Antibody variants against a Lacal_2735 family protein

The target is a bacterial Lacal_2735 family protein: MFGWLRRNPKKKLELQYAQKLEAARDAQRNGDIQSFATLTSEAEEILKELDRLAEAAQDDCGQA

The starting antibody Fv, with VH and VL each numbered sequentially, is: VH: QITLKESGPTLVKPTQTLTLTCSFSGFSLSDRGVTVGWIRQPPGKALEWLALIGSNDGKIHTTSLKTRLTISKDTSKNQVVLTMTNMDPVDTATYYCARITVSDPSFFYYVDIWGQGTTVTVSS VL: ELVLTQPPSVSAAPGQKVTISCSGSSSMSRRTAVSWYQQLPGTAPKLLIYDNNKRPSGIPDRFSGSKSGTSATLGITGLQTGDEADYYCGTGEFSSGGLVFGGGTELTVL

Computed backbone of the complex, before any changes:
Amino acid sequence: MFGWLRRNPKKKLELQYAQKLEAARDAQRNGDIQSFATLTSEAEEILKELDRLAEAAQDDCGQA
Amino acid sequence: QITLKESGPTLVKPTQTLTLTCSFSGFSLSDRGVTVGWIRQPPGKALEWLALIGSNDGKIHTTSLKTRLTISKDTSKNQVVLTMTNMDPVDTATYYCARITVSDPSFFYYVDIWGQGTTVTVSS
Amino acid sequence: ELVLTQPPSVSAAPGQKVTISCSGSSSMSRRTAVSWYQQLPGTAPKLLIYDNNKRPSGIPDRFSGSKSGTSATLGITGLQTGDEADYYCGTGEFSSGGLVFGGGTELTVL
């Protein structure tokens, strides 16, 4: 189960997305709204890629 | 108890630079999750966000007006200043200073306190 | 470009319920939160709803909000003549880090 998920590019991107959002929250808390804007834009690009992979993952649902 | 008040000219000629000052009380730009910004509303039209400024001097401007807008702060005076160059009659609007914050645990802004607004007319 | 679309006007009788919709364009992040603002004639807007469905202190519970995907709804029950106002939805735009507002909805209480 977890070995299969490590090979799934969706799970890798989910971790990167969560890391971007955490960094964006920290930037906002510190009043660094330029970094906040950059990090939220980057997170949105990852979210778009996650949506594309969700379609592919539906077709690849044949795991052990 | 929390207030924001806009001040500046109410009549500006085309091509002139508009400078508006927001004076606020009851909070600090250093408070967690707080930014101050400007929003305008042309007569009979929708709200349009202009710019934000945070405590570390980070700034965001709406893309369509980025080259015309400057936002700055004086944290010790609880003031934020908006400068808009090359004013045109289409810029006639009520200009609002606003406190913008983020709900916990949300990452996105909402306006929790509005100033009363100042109406700026751009006319010959 | 993110666009929030609201009906231009709605109306209902005193005591009735009304809903106001806010639909985001295809560029709207499904993770963003929606806020709602009331603007009484000749006044500044006031926050009614934040984080999709939360009311700030002082807003009565006859005002409610919900969001599904990129569409949001403001509900107002027990309509009063004092509710005649313009209502705006707003959200954050992920690509810019800024704010976007809907075109506004004029509520008439007949």

All structures here are computer models, and the effects on binding are predicted from them rather than measured.

What happens when VL S95L puts a leucine in CDR-L3?

Prediction: The change is neutral. The serine has no steady contact with the target, and the leucine only grazes target S41. Although VH D104 gains a salt bridge to target R29, the starting design remains the current lead.

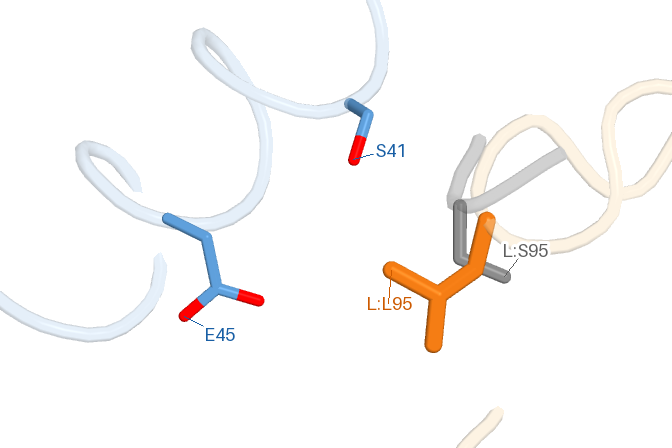
VL S95L is shown near target S41 and E45, with the old side chain gray, the new one orange and target residues blue. Each close-up shows one of several predicted models, with close polar atoms joined by dashes; only those that persist from model to model count as bonds in the text.

Does it matter if VH S55G removes a side chain from CDR-H2?

Prediction: The mutant scores level with the current lead and is set aside. Serine brushes target N30 and G31, while glycine brushes only G31, so there is probably little to lose.

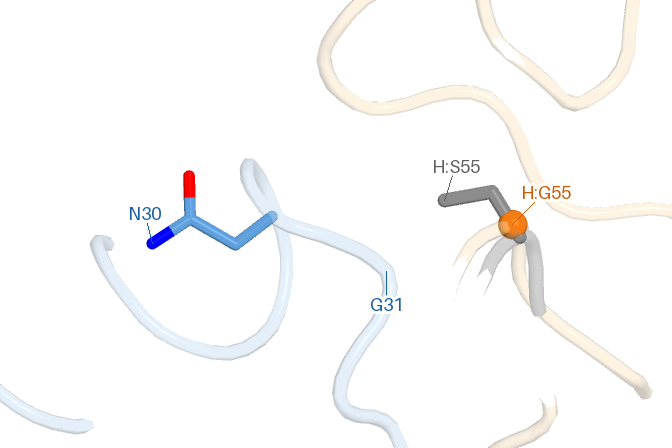
VH S55G is shown with target N30 and G31.

What about adding a side chain next door, with VH G54V?

Prediction: Modelled binding is about the same, and the glycine stays. Valine turns glancing contact with target G31 and I33 into real packing, and VH R32 gains a hydrogen bond to target N30. The contacts do not explain why these additions bring no benefit.

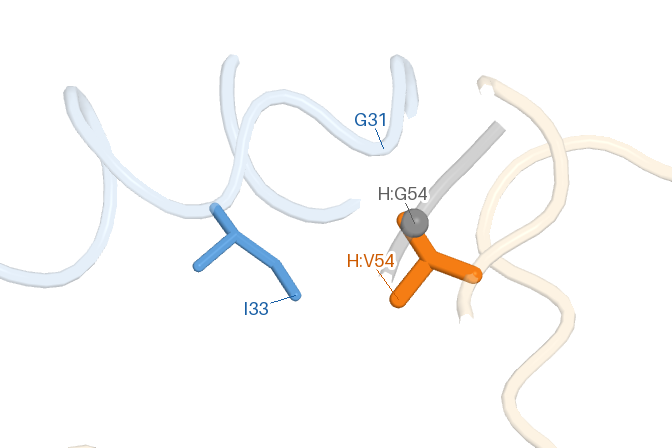
VH G54V is shown with target G31 and I33.

How does CDR-H1 respond to VH T35W?

Prediction: The change is deleterious and is dropped. Threonine rests against target I33, whereas the tryptophan mutant cannot be placed on the target with confidence. The large ring may not fit, but without a reliable structure that is only a guess.

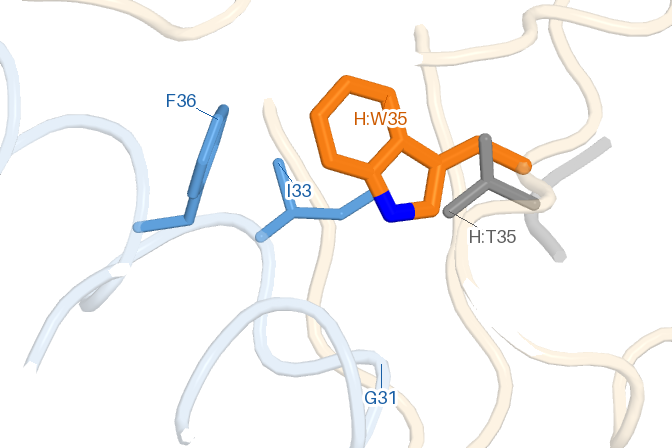
VH T35W is shown with target G31, I33 and F36.

And what does tryptophan do in CDR-L1, as VL S29W?

Prediction: This mutant scores above the current lead and replaces it. The serine's hydrogen bond to target E44 disappears, and the tryptophan finds no lasting partner. Elsewhere, VL R31 lets go of target Y17, and VH G33 loses its backbone hydrogen bond to target Q28. Target R29, however, gains packing from VH V102, a salt bridge from VH D104 and a backbone hydrogen bond from VH S106. The benefit may therefore be indirect, arising from a shift in how the antibody sits.

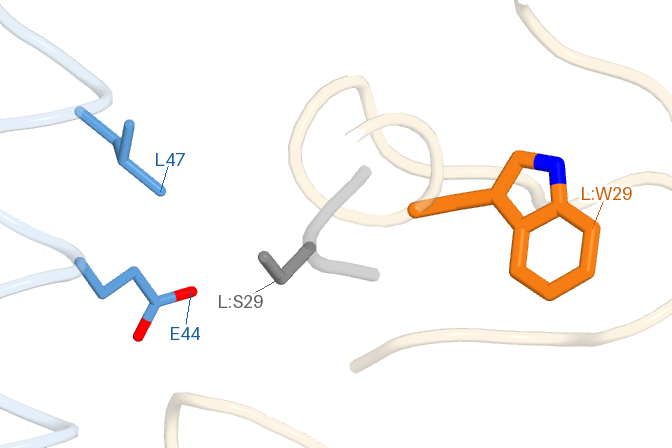
VL S29W is shown with target E44 and L47.

With VL W29 in place, what follows from VL F94Q in CDR-L3?

Prediction: The mutant is less likely to bind, by the model, and is not kept. Phenylalanine lies against target A43, E44 and L47. Glutamine keeps the backbone hydrogen bond to target T40, packs there and bonds backbone to backbone with target S41, but gives up the ring's contacts. CDR-H3 also loses some contacts with target Q28 and R29. A flat ring plausibly covers this helical surface better than a flexible amide.

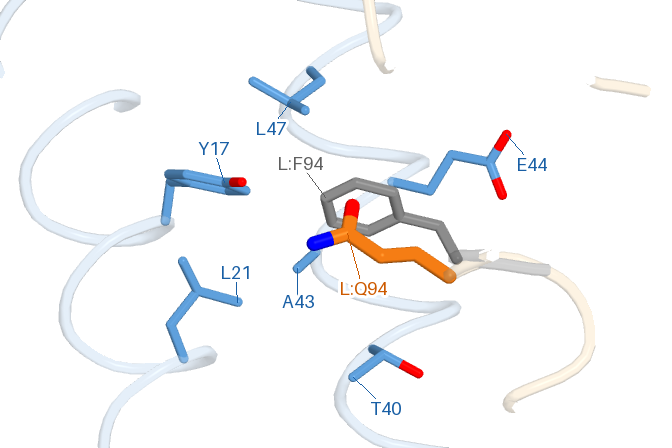
VL F94Q is shown with target T40, A43, E44 and L47.

What if VH F107L trades a ring in CDR-H3 for a branched side chain?

Prediction: The change is beneficial and joins the current lead. Phenylalanine contacts target L21, R25, F36 and T40, with a backbone hydrogen bond to Q28. Leucine gives up T40 and that bond, keeps the rest and adds target A24. Other contacts shift too, with VH I60 reaching target Q34 and A37 as CDR-H3 loosens around target R29. The smaller hydrophobic side chain may settle more comfortably into this patch.

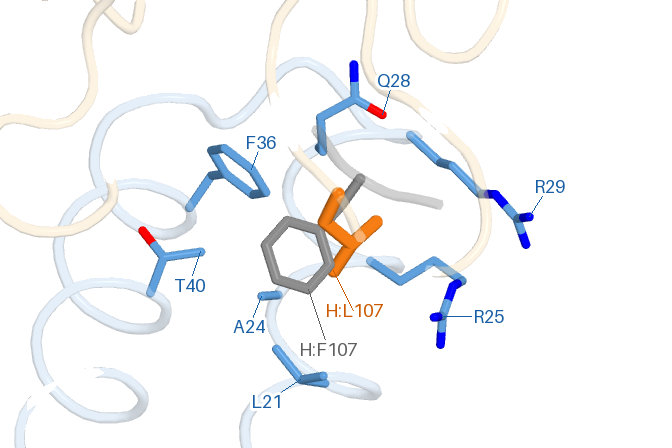
VH F107L is shown with target L21, A24, R25, F36 and T40.

Back in CDR-H1, how does VH T35I fare?

Prediction: It scores far below the current lead, so threonine stays. Threonine now only skims target I33, and isoleucine packs against it, but VH I60 loses target A37 and VL F94 loses target L21. New hydrogen bonds elsewhere evidently do not compensate. Since isoleucine and tryptophan both score lower, the position may need threonine's small size or its hydroxyl.

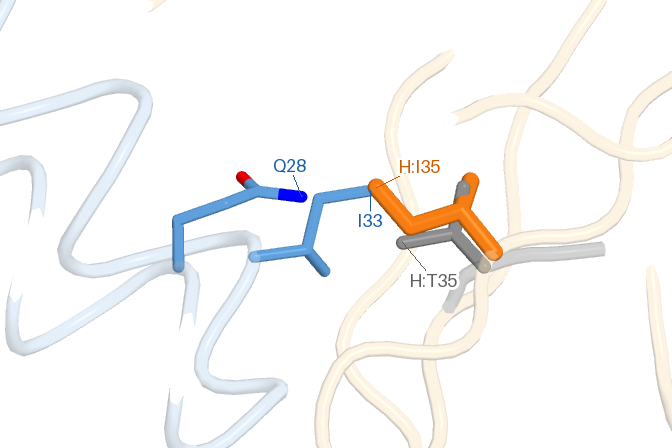
VH T35I is shown with target Q28 and I33.

What does a slightly longer side chain do in CDR-H3, with VH V102L?

Prediction: The change is expected to diminish binding, and valine is retained. Leucine keeps valine's contact with target Q28 and extends to target F36. Meanwhile VH L107 loses target A24 and F36, and VH I60 loses target A37. The two leucines may be competing for the same space.

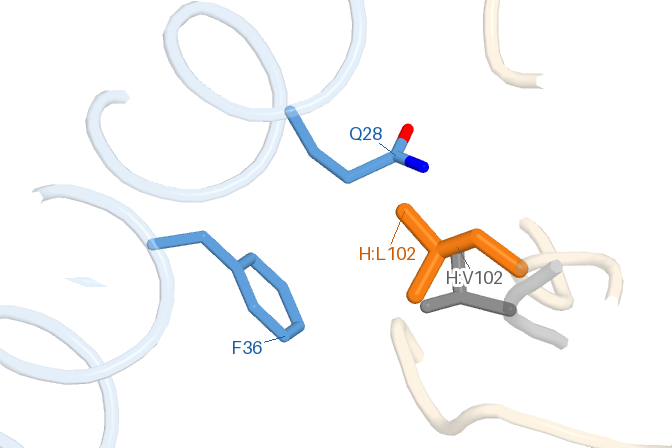
VH V102L is shown with target Q28 and F36.

Suppose VL M28K brings a positive charge into CDR-L1: what then?

Prediction: The effect is strongly deleterious, and the current lead stands. Methionine lies along target E44 and L47. Lysine holds only E44 and forms no salt bridge with it, while VH I60 and VL F94 also lose packing. This spot seems to call for a nonpolar side chain despite the nearby acid.

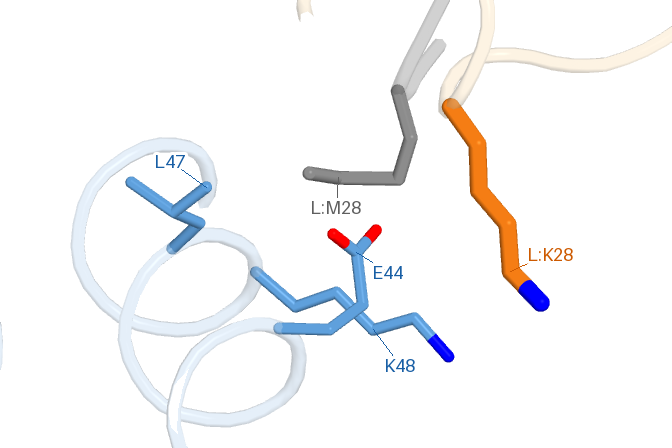
VL M28K is shown with target E44, L47 and K48.

How does histidine compare with phenylalanine in CDR-L3, in VL F94H?

Prediction: By the model this mutant is more likely to bind, and it becomes the current lead. Phenylalanine at this stage touches target L21, T40 and E44, and histidine retains T40 and E44. Elsewhere VH S55 gains a hydrogen bond between its backbone and that of target G31, and VL M28 reaches target K48, though VH I60 and VL S95 give up contacts. Set beside the glutamine result, this suggests that a ring matters here and that a smaller, more polar one suits the site.

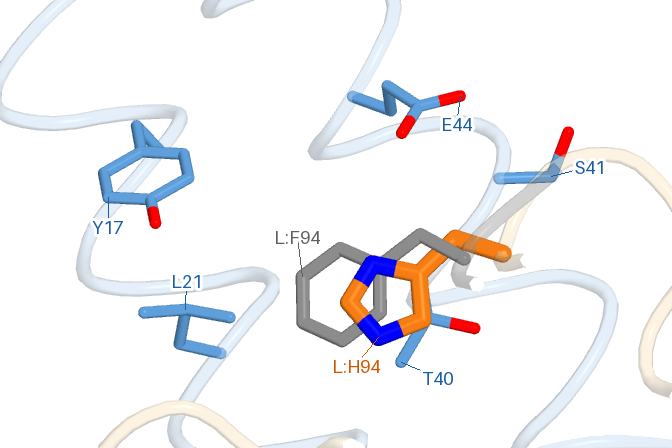
VL F94H is shown with target L21, T40 and E44.

What comes of exchanging a charge for a ring in CDR-H3, through VH D104Y?

Prediction: The exchange is neutral, and aspartate stays. Its salt bridges to target R25 and R29 give way to tyrosine's packing against R25 and hydrogen bond to target Q28, while VH P105 loses its backbone hydrogen bond to R25. The gains and losses appear to cancel.

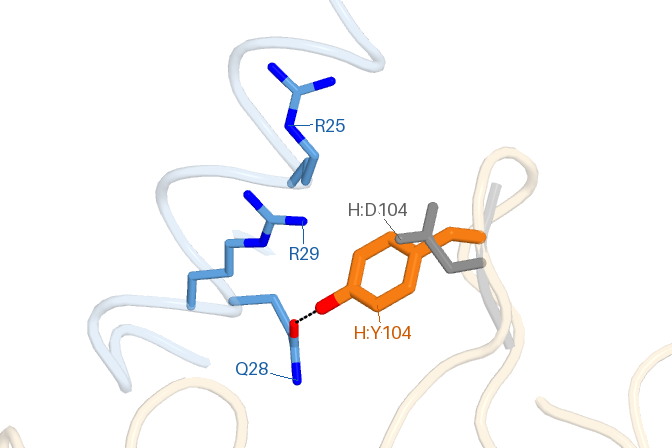
VH D104Y is shown with target R25, Q28 and R29.

How does VH S55G behave in the current lead's CDR-H2?

Prediction: Once again the mutant scores about even and is not adopted. Serine and glycine make the same backbone hydrogen bond to target G31, which presumably needs no side chain.

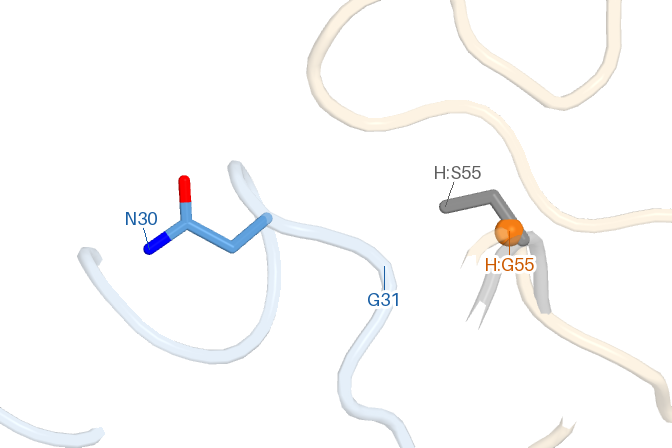
VH S55G is shown beside target N30 and G31.

What is the effect of a tyrosine in CDR-L3, with VL S95Y?

Prediction: Modelled binding is greatly diminished, so serine remains. Serine lightly touches target S41 and E44. Tyrosine forms hydrogen bonds to target E45 and K48, but the backbone bond between VH S55 and target G31 is lost. Leucine was tolerated here in the starting design, so perhaps it is the longer, rigid side chain that displaces the antibody.

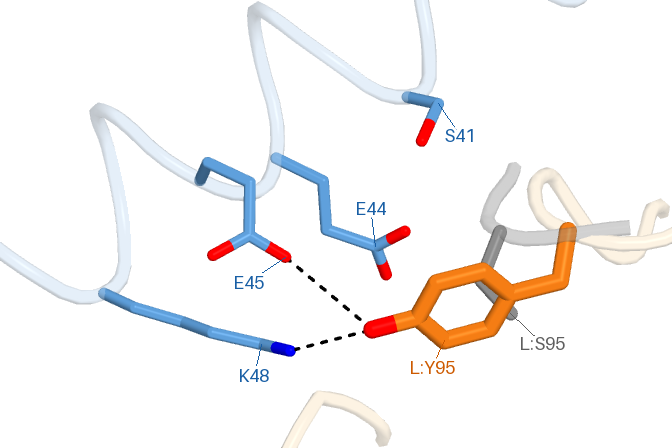
VL S95Y is shown with target S41, E44, E45 and K48.

What happens when VL R30N takes a charge out of CDR-L1?

Prediction: The mutant is about as likely to bind as the current lead, which stays in place. Arginine forms a salt bridge with target D51, whereas asparagine makes no stable contact. VL R31 also pairs with D51 in the current lead, which may make the lost bridge dispensable.

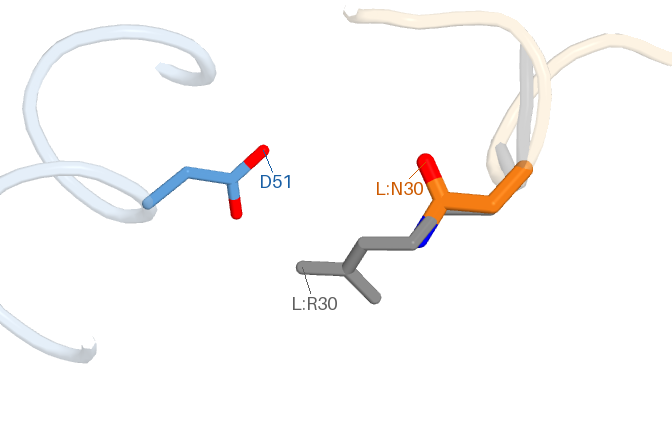
VL R30N is shown with target D51.

The best design overall carries VL S29W, VH F107L and VL F94H. It scores far above the start, and its interface is modelled with confidence. Its sequence is: VH: QITLKESGPTLVKPTQTLTLTCSFSGFSLSDRGVTVGWIRQPPGKALEWLALIGSNDGKIHTTSLKTRLTISKDTSKNQVVLTMTNMDPVDTATYYCARITVSDPSLFYYVDIWGQGTTVTVSS VL: ELVLTQPPSVSAAPGQKVTISCSGSSSMWRRTAVSWYQQLPGTAPKLLIYDNNKRPSGIPDRFSGSKSGTSATLGITGLQTGDEADYYCGTGEHSSGGLVFGGGTELTVL

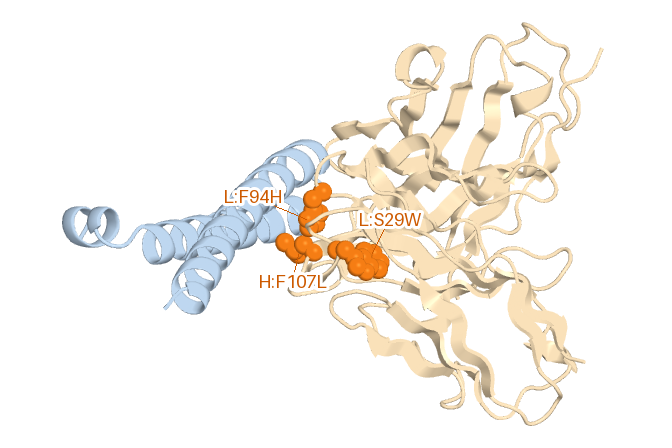
The final complex is shown with the target pale blue, the binder pale orange and the side chains that differ from the start as orange spheres.

So what does this target want from a binder? The predictions favor compact hydrophobic side chains in CDR-H3, with VH L107 against target A24, R25 and F36, and VH V102 against target Q28 and F36. Around them, VH Y109 also meets target F36, VH I60 covers target I33 and Q34, and the CDR-H2 backbone bonds to the target loop at G31. VH D104 pairs with target R25 and R29, although tyrosine serves about as well. Along the target helix from T40 to D51, the predictions favor nonpolar methionine at VL 28 and a small polar ring at VL 94, with tryptophan at VL 29 apparently helping indirectly.

They disfavor larger hydrophobic side chains at VH 35 and VH 102, lysine at VL 28, glutamine at VL 94 and tyrosine at VL 95. Several of those changes add contacts locally while costing others elsewhere, so each change is best judged across the whole modelled interface.